# Shaping a minibinder against a DUF4376 protein

The target is a DUF4376 domain-containing protein from Chitiniphilus, possibly just one domain of it. Its binding site combines helical surfaces with a loop near the C-terminus, and the binder is a 67-residue miniprotein that presents two helices to it.

Target sequence: MADKPELDINAARFELLSRLPAWETAERAAGIDHAGRRWLTTPEALQDIRDSLLAGMVPGGVWVDAAREVIPMTLGELQTLWTACVERGAAIYQRRLELEAQIAQMDREQLASFMPSWPEEIVG

Starting binder: SKEKEEYEKALKNLKNLQGKTFDFLVAELAKRGGGERRKLHKLAQKIMKILVDMIEELEEEIYRRFN

All structures and binding outcomes here come from computation rather than measurement. Each round alters the parent sequence, meaning the best design so far. Changes are always in the binder, and the partners they touch belong to the target.

## The M115 loop and its surroundings

Round 1 makes L25E in the first helix, where leucine only grazes target M115. Compared with the parent sequence, the change is predicted to reduce affinity sharply. No reliable complex emerges, perhaps because a charge is poorly tolerated beside the nonpolar methionine.

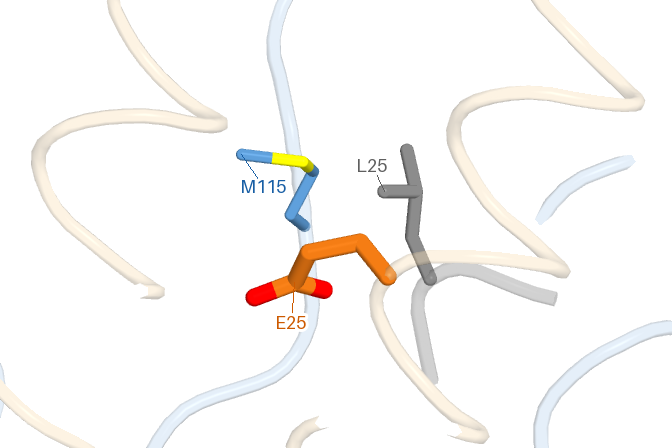
L25E beside target M115, with the old side chain in gray, the new one in orange and target residues in blue. Dashes in these pictures mark polar contacts in a single prediction; the text follows the consensus of the predictions, so the two can differ.

Round 2 tries R37E in the second helix, where arginine forms salt bridges with target E27 and E121. The variant is predicted to perform worse than the parent sequence. Glutamate merely brushes W118, and new contacts elsewhere do not compensate. The likely cause is an acid facing two other acids.

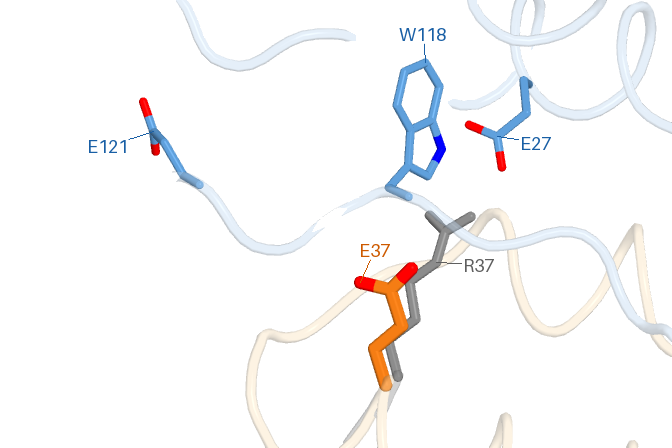
R37E with target E27, W118 and E121.

Round 3 combines D23P, Q45L and E56R. Binder D23 and E56 pair with target R19 and R108 respectively, while Q45 rests on S113 and M115. Calculations indicate that the set strongly disfavors complex formation, leaving no dependable pose. Proline may disturb the helix and arginine may repel R108, but their effects cannot be separated.

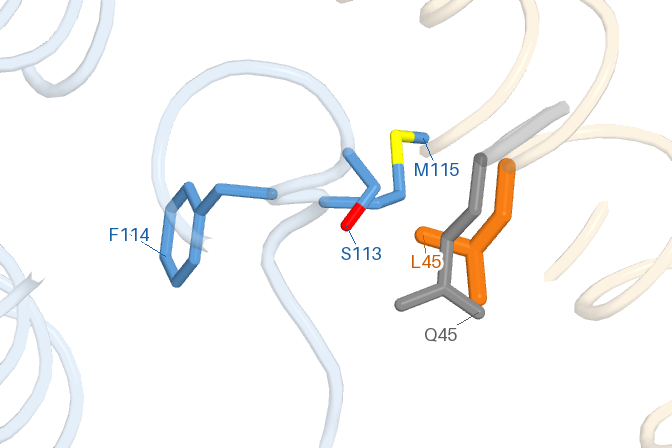
Q45L with target S113, F114 and M115.

Round 4 brings H41Q, Q45F and V52L. Histidine hydrogen-bonds to the target's M115 backbone and lies against M115 and S117, glutamine touches S113 and M115, and valine meets A112. Together, the changes are predicted to weaken binding greatly. With no trustworthy pose, contacts cannot tell us why.

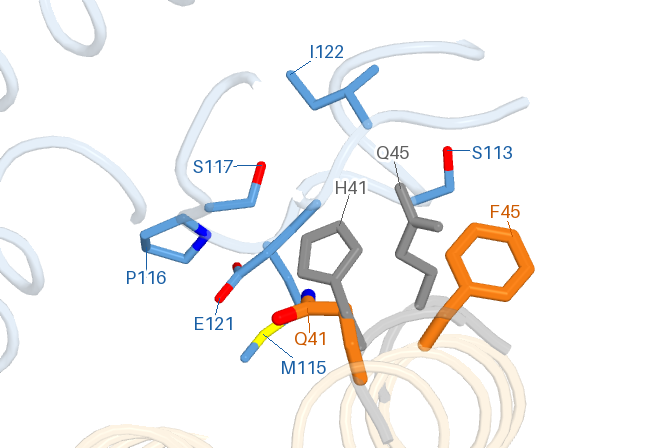
H41Q and Q45F along target S113, M115, P116 and S117.

Round 5 introduces A30F, R38S and A44L. Binder A30 sits against target A26 and E27, R38 against E121, and A44 against M115. The variant fares far worse than the parent sequence in the model and finds no convincing placement. Enlarging two contacting alanines may crowd the interface, though losing the arginine could also matter.

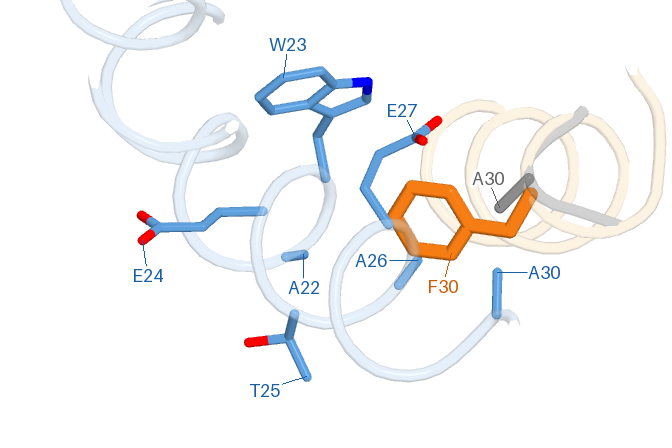
A30F overlaid on the parent pose, near target W23, A26 and E27.

Round 6 tests H41L alone, replacing the histidine that hydrogen-bonds to the target's M115 backbone. Calculations indicate that this favors complex formation, so it enters the parent sequence. Leucine rests on S117, while binder Y63 gains contact with target D3 and P5 and binder A30 loses touch with E27. Nonpolar packing, perhaps with a small shift of the binder, apparently outweighs the hydrogen bond.

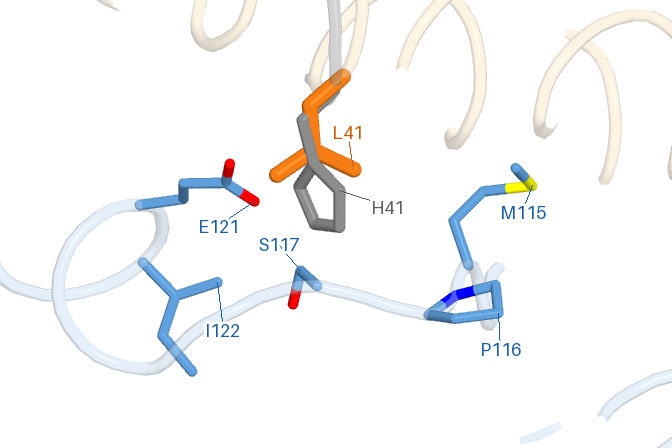
H41L with target M115, P116 and S117.

## The A112 patch and the interface edges

Round 7 makes V52F, where valine touches only target A112. The change is predicted to enhance affinity and is carried forward. Phenylalanine reaches L7 and R108 as well as A112, so the ring probably covers nonpolar surface that valine is too short to reach.

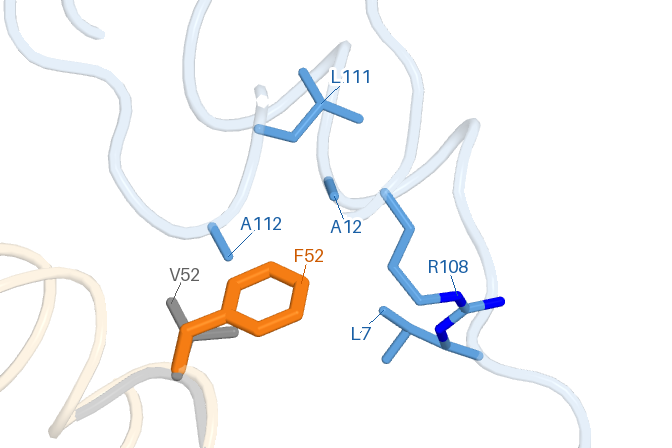
V52F among target L7, A12, R108, L111 and A112.

Round 8 tries E60K, where glutamate lies against target P5. The variant is predicted to perform on par with the parent sequence, which stays unchanged. Lysine makes only glancing contact with P5, and binder Y63 picks up K4. Charge seems to matter little at this edge.

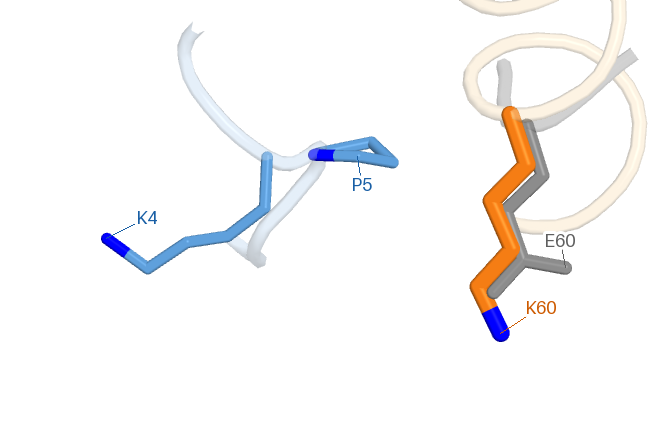
E60K near target K4 and P5.

Round 9 tests K31L, at a position with no lasting target contact. Calculations indicate an essentially neutral effect on complex formation, and the change is not kept. Leucine also stays clear of the target, which plausibly explains the result.

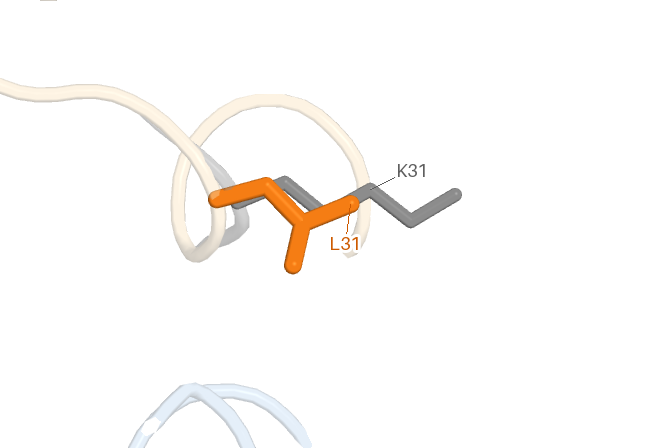
K31L, with no target residue close enough to be drawn.

Round 10 combines A30Y, Q45T and F52I. Alanine touches target A26, glutamine touches S113 and M115, and phenylalanine spans L7, R108 and A112. The set is predicted to reduce affinity severely, and no credible complex forms. Bulk at position 30 and loss of the ring at 52 are both suspects, but neither is isolated.

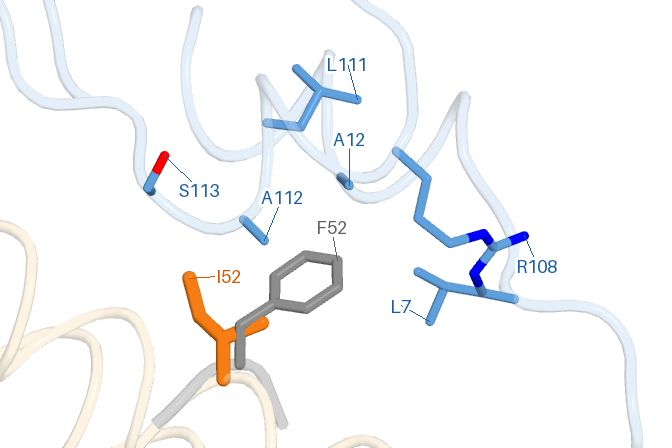
F52I overlaid on the parent pose, near target L7, R108 and A112.

## The target helix from E15 to E27

Round 11 makes V26M, A30W and R37L. Valine contacts target W23 and P116, alanine contacts A26, and arginine bridges E27 and E121. The variant performs far worse than the parent sequence in the prediction, without a reliable pose. Crowding and lost charge pairing could each contribute.

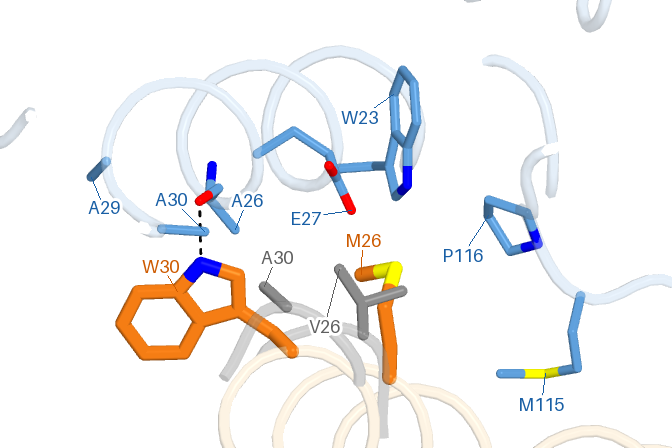
V26M and A30W with target W23, A26, E27 and P116.

Round 12 brings Q18S, G19R and K31L. Binder Q18 and K31 have no persistent partners, and G19 just skims target E15 and R19. Calculations indicate that the set favors complex formation, and all three changes join the parent sequence.

Binder S18 now hydrogen-bonds to target R19. Binder R19 forms a salt bridge with target E15 and a hydrogen bond with target S18, despite lying near the like charge of target R19. Elsewhere, binder D53 pairs with R108 and binder L41 loses contact with M115. Since K31L is neutral alone and still touches nothing, the gain probably comes from positions 18 and 19, in unknown shares.

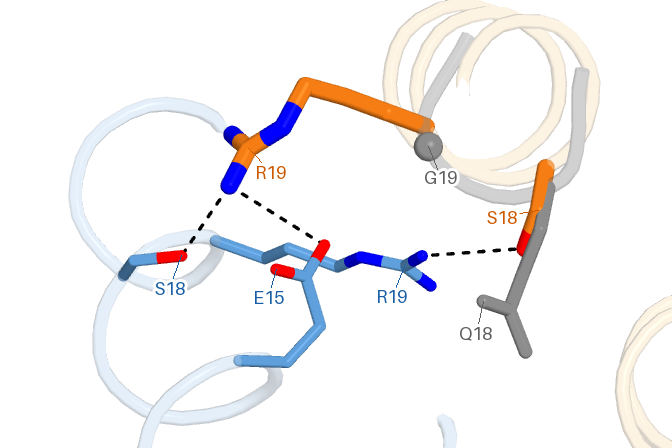
Q18S and G19R facing target E15, S18 and R19.

Round 13 tries F22W, where phenylalanine lies against target R19, M115 and P116. The change is predicted to preserve affinity and is not adopted. Tryptophan keeps those partners, adds L16 and F114, and hydrogen-bonds to the target's R19 backbone. Why these additions bring no clear gain is unexplained.

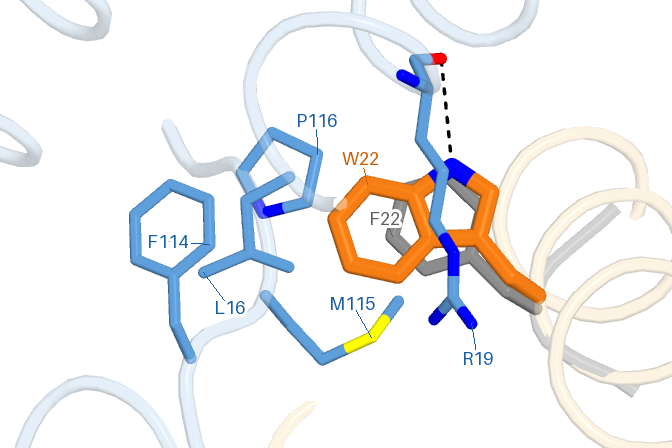
F22W among target L16, R19, F114, M115 and P116.

## Around R108, K4 and the C-terminal loop

Round 14 combines L25F, F52W and E60V. Leucine grazes target M115, phenylalanine covers L7, R108 and A112, and glutamate touches P5. The variant is predicted to perform worse than the parent sequence.

Binder F25 settles on M115, W52 adds A12 and L111, and V60 adds K4, but binder S18 loses its hydrogen bond to target R19. The added bulk may shift the binder, though no single change can be blamed. More contact does not guarantee a better fit.

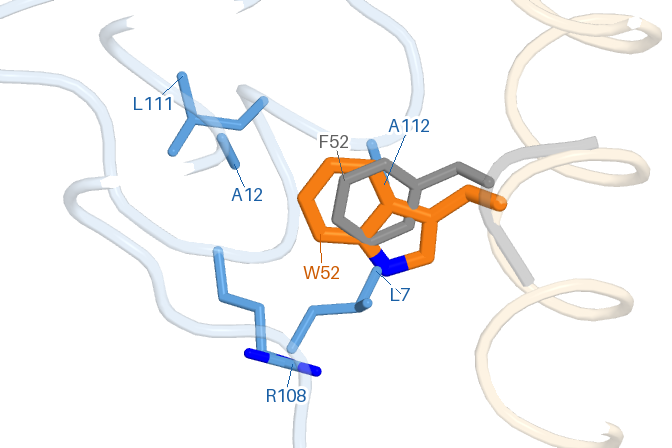
F52W among target L7, A12, R108, L111 and A112.

Round 15 makes D53E, lengthening an acid that pairs with target R108. Calculations indicate little effect on complex formation, so aspartate stays. Glutamate holds no stable contact, while binder E60 gains one with K4. The bridge may be dispensable because binder E56 also pairs with R108.

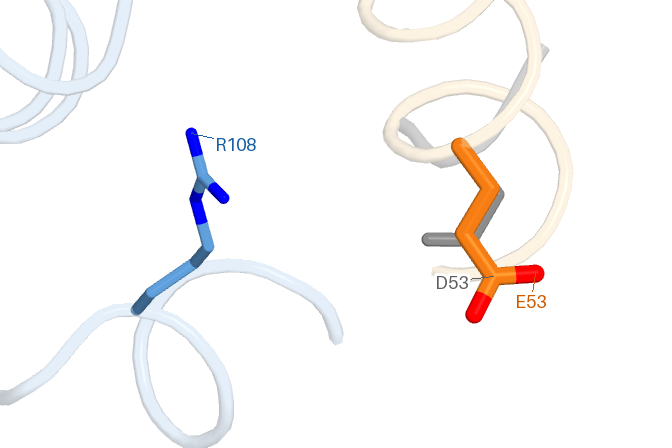
D53E beside target R108.

Round 16 combines R37E, E59D and E60D. Arginine bridges target E27 and E121, and the glutamates touch K4 and P5 respectively. The set is predicted to reduce affinity drastically, with no dependable pose. R37E is unfavorable alone in round 2 and likely contributes, while the shorter acids may deepen the loss.

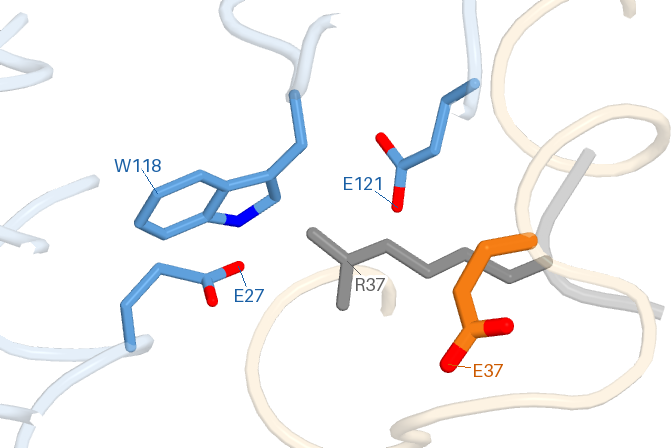
R37E overlaid on the parent pose, near target E27, W118 and E121.

Round 17 tests L29A, where leucine makes only slight contact with target M115. The modelled variant performs about as well as the parent sequence and is not kept. Alanine has no regular partner, and small gains and losses appear elsewhere, including a salt bridge from binder E60 to target K4. The leucine apparently contributes little.

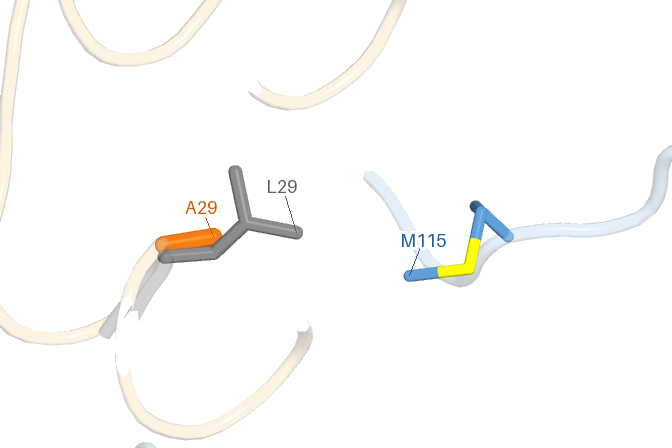
L29A near target M115.

## What the target asks of a binder

The best design comes from round 12 and carries Q18S, G19R, K31L, H41L and V52F. Its complex is confidently modelled, and it is predicted to bind far better than the starting design.

Final binder: SKEKEEYEKALKNLKNLSRKTFDFLVAELALRGGGERRKLLKLAQKIMKILFDMIEELEEEIYRRFN

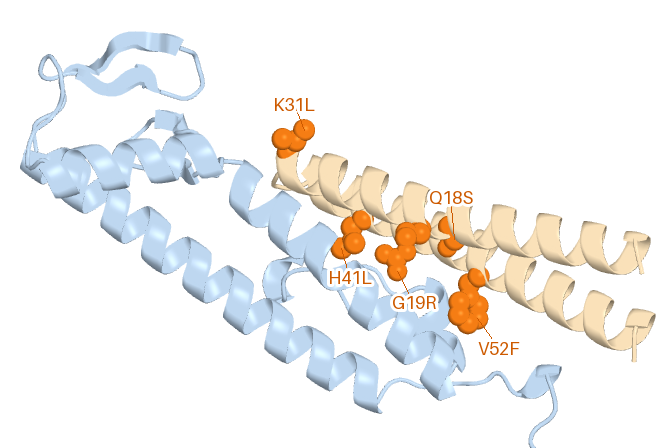
The final complex, with the target in pale blue, the binder in pale orange and the side chains that differ from the start as orange spheres.

The predictions favor a largely nonpolar center around target M115 and P116, supplied by binder F22, V26, A44 and M48, with either phenylalanine or tryptophan at 22. They also favor leucine at 41 against target S117 and phenylalanine at 52 across target L7, R108 and A112.

Around that center, the models favor complementary polar groups: binder R37 for target E27 and E121, and binder S18 and R19 together for target E15, S18 and R19. Binder E56 keeps its salt bridge with target R108, although it is never changed alone. Binder positions 29, 31, 53 and 60 tolerate the single changes tried.

The clearest things to avoid are acids at binder positions 25 and 37. Large side chains at 30 and replacements for Q45 also deserve caution, since every variant carrying one is predicted to fare far worse, though always alongside other changes.